Researcher: The target is a probable nicotinate-nucleotide adenylyltransferase from Bacillales: MKRVGLMGGTFDPIHIGHLLAAETAREQCGLDEVWFIPSRTPPLKSGAPSASGEDRLEMVRLAIAGQPAFKALDLELRRPGISYSIDTVHELSARCPGCSFAYIIGGDRVNDLPRWHRIDELAASVAFIGVARPGHPVDIGSLPESLRGRVRIIPMPQLDISSSAIRALRREGRSVRYLVPDGVHDFIVRKGLYGS

The starting nanobody, numbered sequentially, is: QVQLQESGGGLVQAGGSLRLSCAAAGRTSSILNMGWFRQAPGKEREFVGTMFLRSGTTYYADSVKGRFIISRDNAKNTVYLQMNSLKPEDTAVYYCAAKVNSGVFFENELYWGQGTQVTVSS

Computed backbone of the complex, before any changes:
């Protein structure tokens, strides 16, 4: 079975923190590949993305171009309406029967898992890898029994990078170089994203 | 510890219909989805369609959408592939497949049937 990590997110924009989380999970959990899946409108987030789905997907492609184990998928962007993780997993599982999947999520989102749509069915099909910052413990003991054996927490180096902070810097006319890969930086500048 | 037995293959003229069956035995309660793959001579095995047994949700390859229908017995141990409007390019060995939750973190198991030949004459 091929071991595949699923890295969901708005990626508005993708940044070094996303890449480090994905690479850490790949290495620590022995993943063969990580698939980045930009969302149209994630069900647990508010507000519309600032950049278009097409631009966010292109920035993901630019960011991962140097890592052959990383792939970008547009399947959630092609769907109308809200994309739920169970729908994505069902589609991917149908098309890749030789794949085992794990969602890569921030450790701070692990306790949100019980609120995920059809979480009991999802947890029967996939594992979850929580990527935790040092000093921010995750209490998996508080999770429902159906989830406890399906969640592993791994540490990552501490980075304080967020897409919202990057967008704020752009609005202020400040540099975002080295918060995102060079290709993403050049794309943001060329397209005039997040500025005003 | 899951065994799959296909049946229902055969020869049919283009435009015709055929129904395949796949009976599962063993630890069937751990099956996540059951579905069908096919392999034409000299080609890679390709996805046809699958059913997720908890929800009944189905997915199909684009080449068979609208023509092939997966259903199941109420006993939940048998799935069917109804193949309608058959074309010569549907000629292949059809394999049943079951994906099973192993109970080990990040591990699933994949079981295959022995296959059944479907031949569509023009």
């Amino acid at each position: 079975m091929k071991r595949v990590g699923l890295m969901g997110g708005t990626f508005d924009p993708i940044h070094i923190g996303h890449l480090l989380a994905a690479e850490t999970a790949r290495e620590q959990c022995g993943l063969d590949e990580v698939w980045f899946i930009p969302s149209r409108t994630p069900p647990l987030k508010s507000g519309a993305p600032s950049a278009s789905g097409e631009d966010r997907l292109e920035m993901v492609r630019l960011a991962i171009a140097g890592q052959p184990a990383f792939k970008a998928l547009d399947l959630e962007l092609r769907r109308p309406g809200i994309s739920y993780s169970i729908d994505t997993v069902h589609e991917l599982s149908a098309r890749c029967p030789g794949c085992s999947f794990a969602y890569i999520i921030g450790g701070d989102r692990v306790n949100d898992l019980p609120r995920w749509h059809r979480i009991d069915e999802l947890a029967a099909s996939v594992a979850f890898i929580g990527v935790a910052r040092p000093g921010h413990p995750v209490d998996i003991g508080s999770l429902p029994e159906s989830l406890r054996g399906r969640v592993r927490i791994i540490p990552m180096p501490q980075l304080d990078i967020s897409s919202s902070a990057i967008r704020a810097l752009r609005r202020e006319g400040r540099s975002v170089r080295y918060l995102v890969p060079d290709g993403v930086h050049d794309f943001i500048v060329r397209k005039g994203l997040y500025g005003s | 510890q899951v065994q799959l037995q296909e049946s229902g293959g055969g020869l049919v003229q283009a435009g015709g219909s055929l129904r395949l069956s796949c009976a599962a035995a063993g630890r069937t309660s751990s099956i996540l989805n059951m579905g069908w793959f096919r392999q034409a001579p000299g080609k890679e095995r390709e996805f046809v369609g699958t059913m997720f047994l908890r929800s009944g949700t189905t997915y199909y390859a684009d080449s068979v959408k609208g023509r092939f229908i997966i259903s199941r017995d109420n006993a939940k141990n048998t799935v069917y592939l109804q193949m309608n409007s058959l074309k010569p390019e549907d000629t292949a060995v059809y394999y049943c497949a079951a994906k099973v939750n192993s109970g080990v973190f990040f591990e699933n198991e994949l079981y295959w049937g022995q296959g059944t030949q479907v031949t569509v004459s023009s």

Modeller: All structures and outcomes here are unverified predictions, computed rather than measured.

Researcher: Binder Thr57, in CDR2, grazes target His90 and Arg118. Is binding lower or higher after Thr57Leu?

Modeller: Much lower, by prediction, with no reliable pose. Leucine may be too greasy for these polar neighbours, though such light contacts hardly explain the drop.

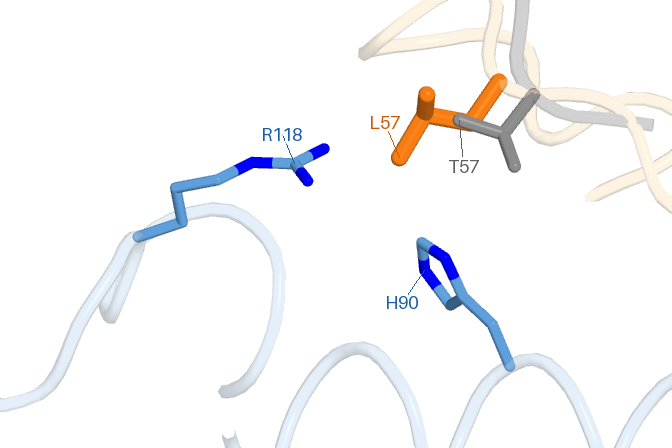
Thr57Leu near target His90 and Arg118, with the old side chain gray, the new orange and the target blue. Here and below, any dashes link polar atoms that lie close in one sampled model; the text follows the consensus of the predictions, so the two can differ.

Researcher: In CDR2, Thr50 rests on target Ala94, Arg54 touches Asp120 and Glu121, and Ser55 hydrogen-bonds to Arg118 and Glu121. Does binding survive Thr50Trp+Arg54Lys+Ser55Leu intact?

Modeller: No, it is predicted to weaken, and the pose is uncertain. Tryptophan may crowd Ala94, and leucine cannot replace serine's hydrogen bonds.

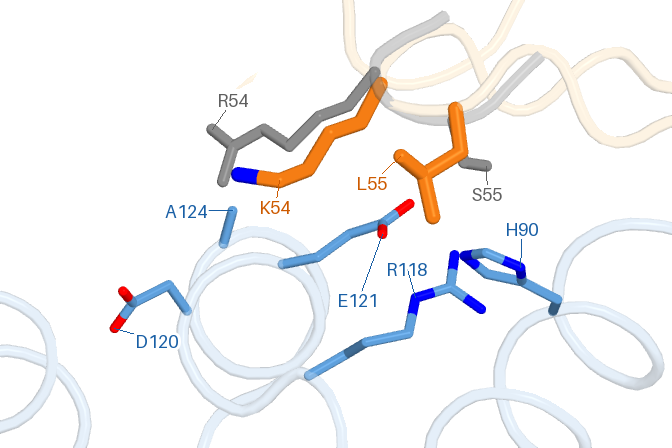
Arg54Lys+Ser55Leu overlaid on the earlier pose, near target Arg118, Asp120 and Glu121.

Researcher: Phe105, in CDR3, lies against target Ala127, Arg150, Val151 and Arg152. How would binding shift with Phe105Thr?

Modeller: It would likely weaken sharply. No convincing pose emerges, suggesting this patch needs a broad side chain covering it.

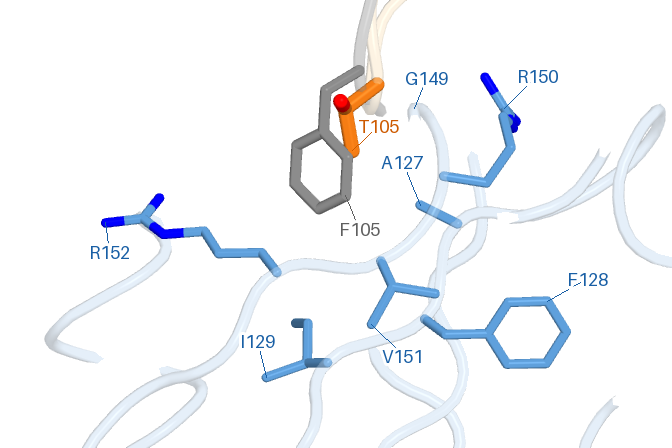
Phe105Thr beside target Ala127, Arg150, Val151 and Arg152.

Researcher: Neighbouring Phe106 contacts target Arg3, Leu31, Ser100, Phe101 and Ala102. Does Phe106Ile improve complementarity?

Modeller: Yes, predicted binding improves greatly, making this the current lead. Isoleucine keeps Arg3, Ser100 and Ala102, while binder Phe105 gains target Ile129 and binder Leu32 gains Ser125. A smaller hydrophobic residue probably lets the loop settle better.

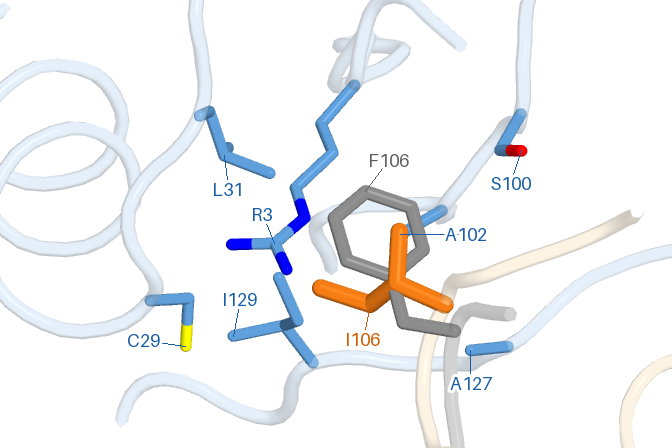
Phe106Ile among target Arg3, Leu31, Ser100 and Ala102.

Researcher: Beside those two positions, Asn108 makes a backbone hydrogen bond to target Ser100. Is binding lower or higher after Phe105Trp+Ile106Leu+Asn108Phe?

Modeller: Higher in the model, so all three carry forward. Trp105 adds target Cys29 and hydrogen-bonds to the backbones of Phe128 and Arg150. Leu106 adds Phe101 and Ala127, and Phe108 covers Ser100, Ser125 and Val126. Together these seem to outweigh binder Glu107's lost salt bridge to Arg3.

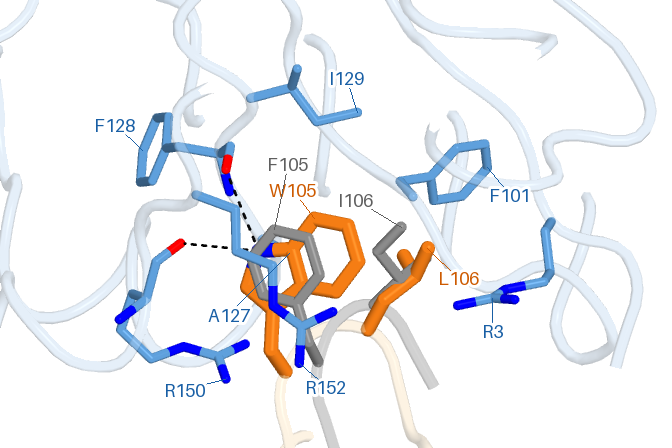
Phe105Trp+Ile106Leu near target Arg3, Phe101, Phe128 and Arg150.

Researcher: Asn101 hydrogen-bonds to target Ala124's backbone, while Leu106 and Phe108 both touch Ser100. Does binding survive Asn101Ser+Leu106Phe+Phe108Pro intact?

Modeller: No, predicted binding falls steeply. Serine loses the hydrogen bond, proline trades target Ser125 and Val126 for Met1, and the bulky ring returns to 106, touching Leu31 again. Each could contribute.

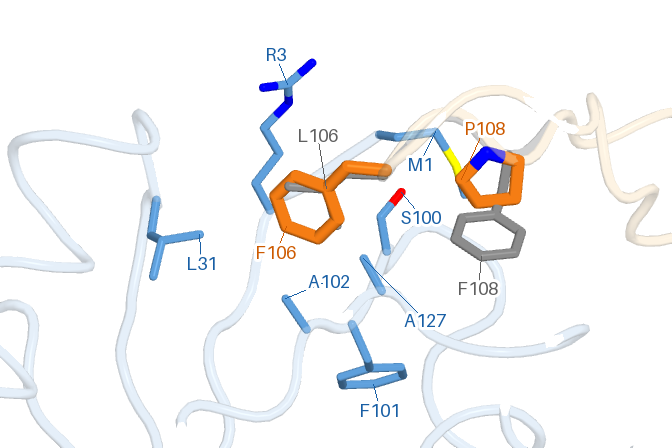
Leu106Phe+Phe108Pro near target Met1, Leu31 and Ser100.

Researcher: Thr50, Phe52 and Tyr59 together cover target His90, Glu91, Ser93 and Ala94. What would Thr50Ser+Phe52Pro+Tyr59His do to binding?

Modeller: It would likely weaken severely, with no dependable pose. All three side chains shrink, plausibly uncovering that helix, and proline may distort CDR2.

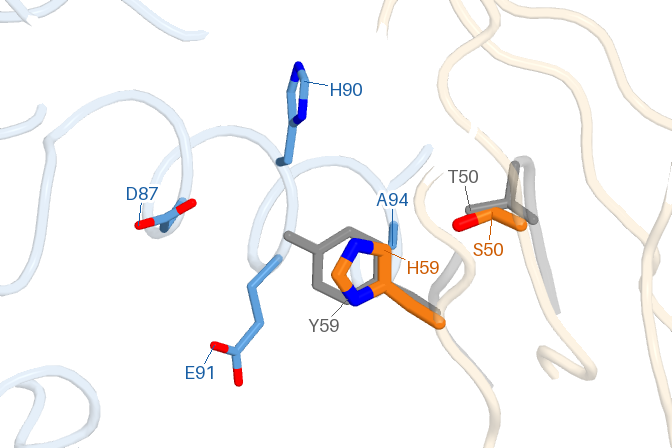
Tyr59His+Thr50Ser overlaid on the earlier pose, near target His90, Glu91 and Ala94.

Researcher: Leu32, in CDR1, touches target Ala124, Arg54 lies against Asp120 and Glu121, and Thr57 brushes Arg118. Does Leu32Ile+Arg54Pro+Thr57His improve the fit?

Modeller: No, computed binding worsens. His57 hydrogen-bonds to target Arg118, but binder Ser55 stops doing so, Pro54 finds no lasting contact, and Ile32 only skims the surface. The losses apparently dominate.

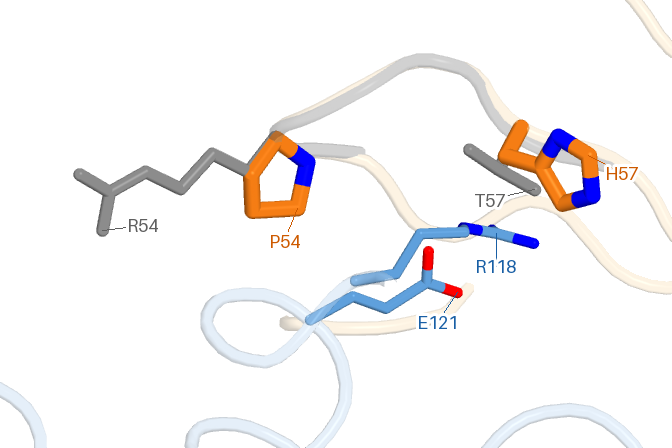
Thr57His+Arg54Pro near target Arg118 and Glu121, with the old binder overlaid on the new pose.

Researcher: Leu32 still sits on target Ala124, with Ser55 bonded to Arg118 and Glu121 and Thr57 near Arg118. Is binding lower or higher after Leu32His+Ser55Thr+Thr57Ser?

Modeller: Far lower, the model says, although His32 hydrogen-bonds to target Ala124 and Ser125, and Ser57 to Arg118. Thr55 keeps only Glu121, binder Tyr59 leaves His90, and Phe108 leaves Val126. New hydrogen bonds may not repay lost packing.

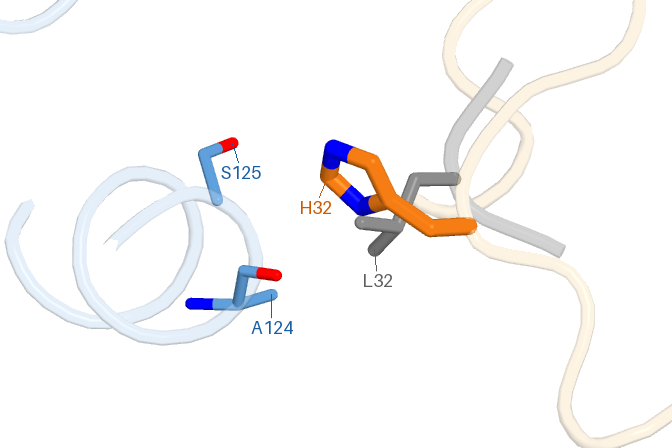
Leu32His beside target Ala124 and Ser125.

Researcher: Next to Leu32, Asn33 has no stable target contact, and Leu110 in CDR3 rests on target Pro97. Does binding survive Leu32Ile+Asn33His+Leu110Val intact?

Modeller: Yes, and it is predicted to improve, so this becomes the current lead. Ile32 moves from target Ala124 to Ser125. His33 packs against Ser93, hydrogen-bonding to its side chain and backbone. Val110 keeps Pro97, now joined by binder Lys99 and Trp112. Histidine's extra reach plausibly helps, but its effect isn't isolated.

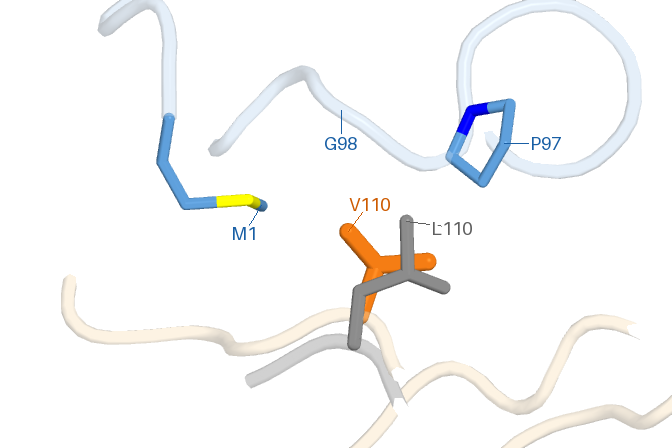
Leu110Val beside target Pro97.

Researcher: Phe52 touches target His90, Tyr59 touches His90 and Glu91, and Phe108 spans Ser100, Ser125 and Val126. How would binding respond to Phe52Tyr+Tyr59His+Phe108Leu?

Modeller: It would likely drop a long way. Tyr52 adds a hydrogen bond to target His90's backbone and His59 keeps its partners, but Leu108 has only a backbone bond to Ser100. That lost packing may matter, as may binder His33 loosening from Ser93 and Trp105 losing its Phe128 bond.

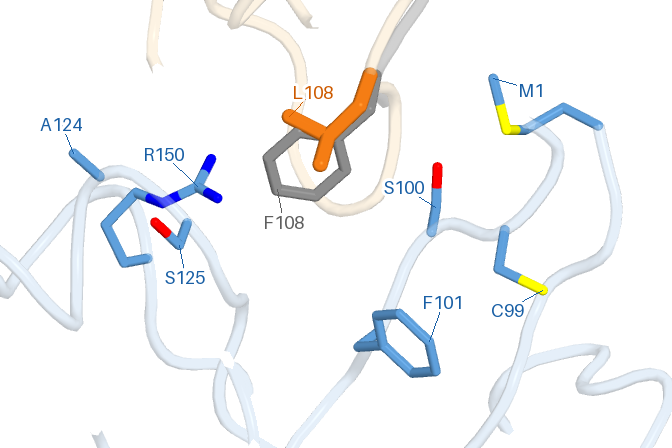
Phe108Leu near target Ser100 and Ser125.

Researcher: With Phe52 on target His90, Leu106 around Ala102 and Phe108 reaching Ser125, does Phe52Leu+Leu106Ile+Phe108Ile improve complementarity?

Modeller: No, predicted binding is much worse. Leu52 adds target Ile86 and Glu121, and Ile106 keeps leucine's partners, but Ile108 abandons Ser125 and Val126 for Met1 and Cys99. Binder hydrogen bonds to Ser93 and Phe128 also go. Isoleucine served well at 106 earlier, so I suspect the lost rings.

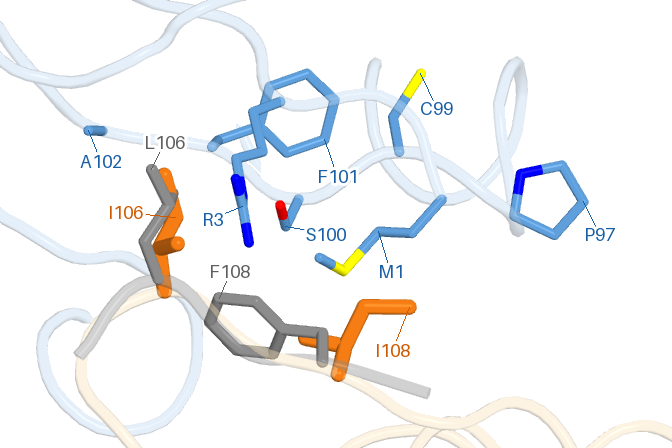
Leu106Ile+Phe108Ile near target Met1, Cys99, Ser100 and Ala102.

Researcher: Lys99 hydrogen-bonds to target Ser93 and Cys99 and shares Pro97 with Val110, while Trp105 bonds to Phe128 and Arg150. Is binding lower or higher after Lys99Leu+Trp105Leu+Val110Leu?

Modeller: Much lower, as modelled. Leu110 keeps target Pro97, but Leu99 hardly reaches the surface and Leu105 retains only Ala127, Arg150 and Arg152. Neither leucine side chain can hydrogen-bond, which probably compounds the lost packing.

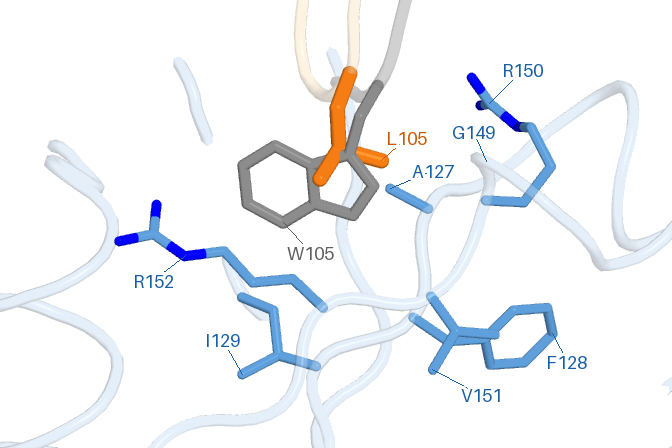
Trp105Leu beside target Ala127, Arg150 and Arg152.

Researcher: Trp105 also packs against target Cys29 and Ile129. Does binding survive Trp105Phe alone?

Modeller: Not intact; it is expected to weaken. Phenylalanine keeps most of the packing but loses target Cys29 and both backbone hydrogen bonds. Tryptophan's larger ring and its NH donor therefore appear useful.

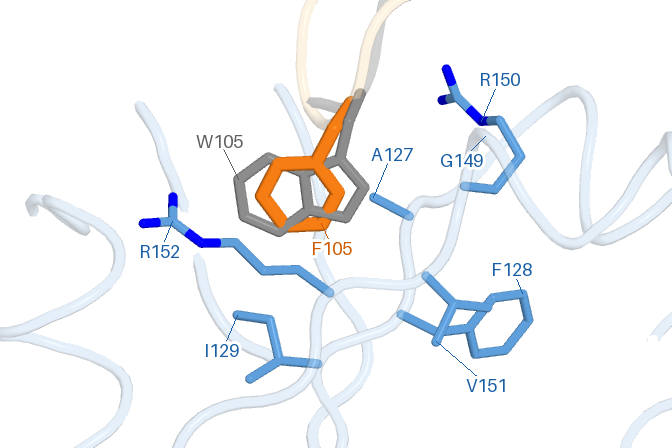
Trp105Phe beside target Phe128, Ile129 and Arg150.

Researcher: Tyr59 covers target His90 and Glu91, Trp105 the Ala127 patch, and Phe108 Ser100, Ser125 and Val126. How would binding shift with Tyr59Asp+Trp105Asn+Phe108His?

Modeller: It would likely weaken drastically, and no pose is trustworthy. Three large rings give way to smaller polar groups, and aspartate may repel target Glu91.

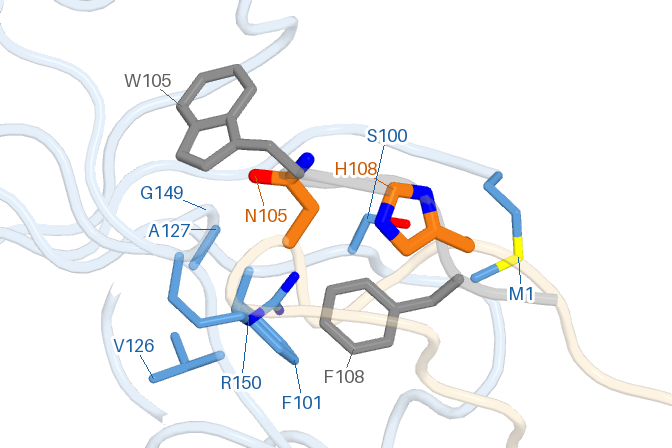
Trp105Asn+Phe108His overlaid on the earlier pose, near target Ser100, Val126, Ala127 and Arg150.

Researcher: Phe52 meets target His90, Ser55 links Arg118 and Glu121, and Glu109 grazes Met1. Does Phe52Tyr+Ser55Arg+Glu109Tyr improve the fit?

Modeller: No, modelled binding worsens. Tyr52 hydrogen-bonds to target Glu121 and Arg55 forms a salt bridge with it, while Tyr109 stays peripheral. But Arg55 also approaches the positive Arg118, and binder His33 loses its Ser93 bonds, which may outweigh the gains.

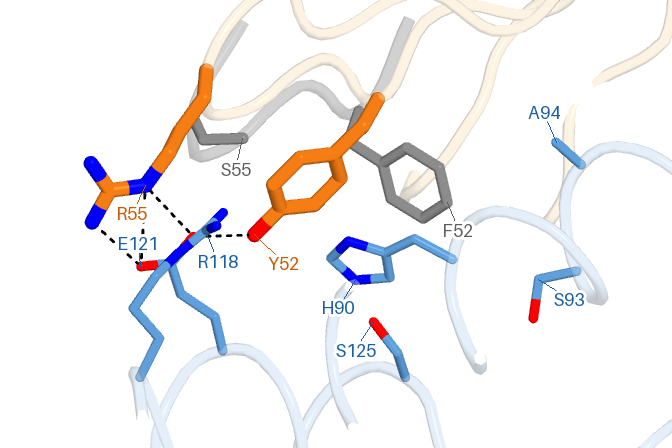
Phe52Tyr+Ser55Arg near target His90, Arg118 and Glu121.

Researcher: Arg54 lies against target Glu121, Val104 brushes Arg150, and Phe108 reaches Val126. Is binding lower or higher after Arg54Asp+Val104Leu+Phe108Met?

Modeller: Lower, by prediction. Leu104 gains a backbone bond to target Arg150, but Met108 loses Val126 and Asp54 makes no lasting contact, perhaps repelled by Glu121.

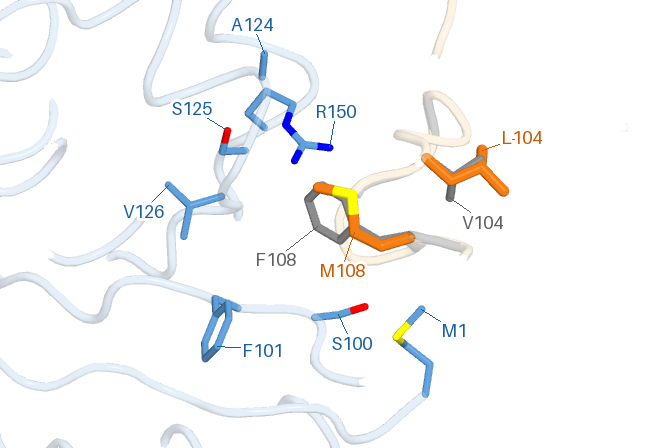
Phe108Met+Val104Leu near target Ser100, Ser125, Val126 and Arg150.

Researcher: Which design comes out best overall?

Modeller: The one carrying Leu32Ile+Asn33His+Phe105Trp+Phe106Leu+Asn108Phe+Leu110Val. It has a confident modelled interface and is predicted to bind far better than the start: QVQLQESGGGLVQAGGSLRLSCAAAGRTSSIIHMGWFRQAPGKEREFVGTMFLRSGTTYYADSVKGRFIISRDNAKNTVYLQMNSLKPEDTAVYYCAAKVNSGVWLEFEVYWGQGTQVTVSS

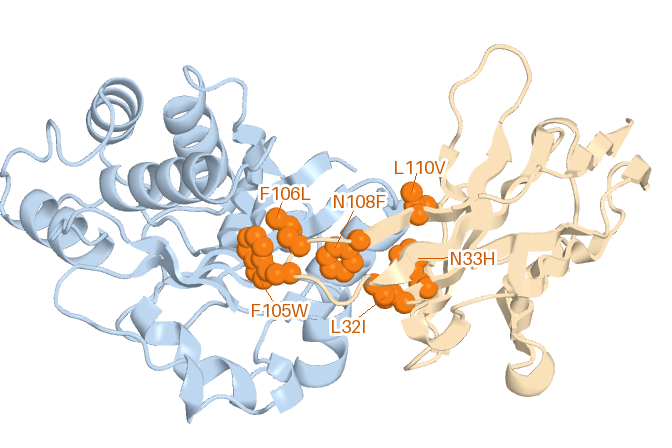
The final complex, target pale blue and binder pale orange, with side chains that differ from the start as orange spheres.

Researcher: What does this target want from a binder?

Modeller: The clearest preferences in the predictions, supported by single changes, are in CDR3. Position 105 favors a large aromatic, best tryptophan, against target Ala127, Ile129 and Arg150 to Arg152. Position 106 favors a medium aliphatic residue, isoleucine or leucine, over phenylalanine.

The rest comes from combined changes and contacts, so it is less certain. The predictions favor Phe108 across target Ser100, Ser125 and Val126, hydrogen-bonding His33 and Lys99 at Ser93, and Asn101 at Ala124's backbone. They retain binder Phe37, Val110 and Trp112 around target Pro97, and Phe47, Thr50, Phe52 and Tyr59 along the His90 helix. Beside target Arg118 and Glu121, they favor a small polar Ser55, with Arg54 against the glutamate.

They discourage leucine at 57, shrinking the interface rings, introducing prolines, placing like charges together, and trading packing for extra hydrogen bonds.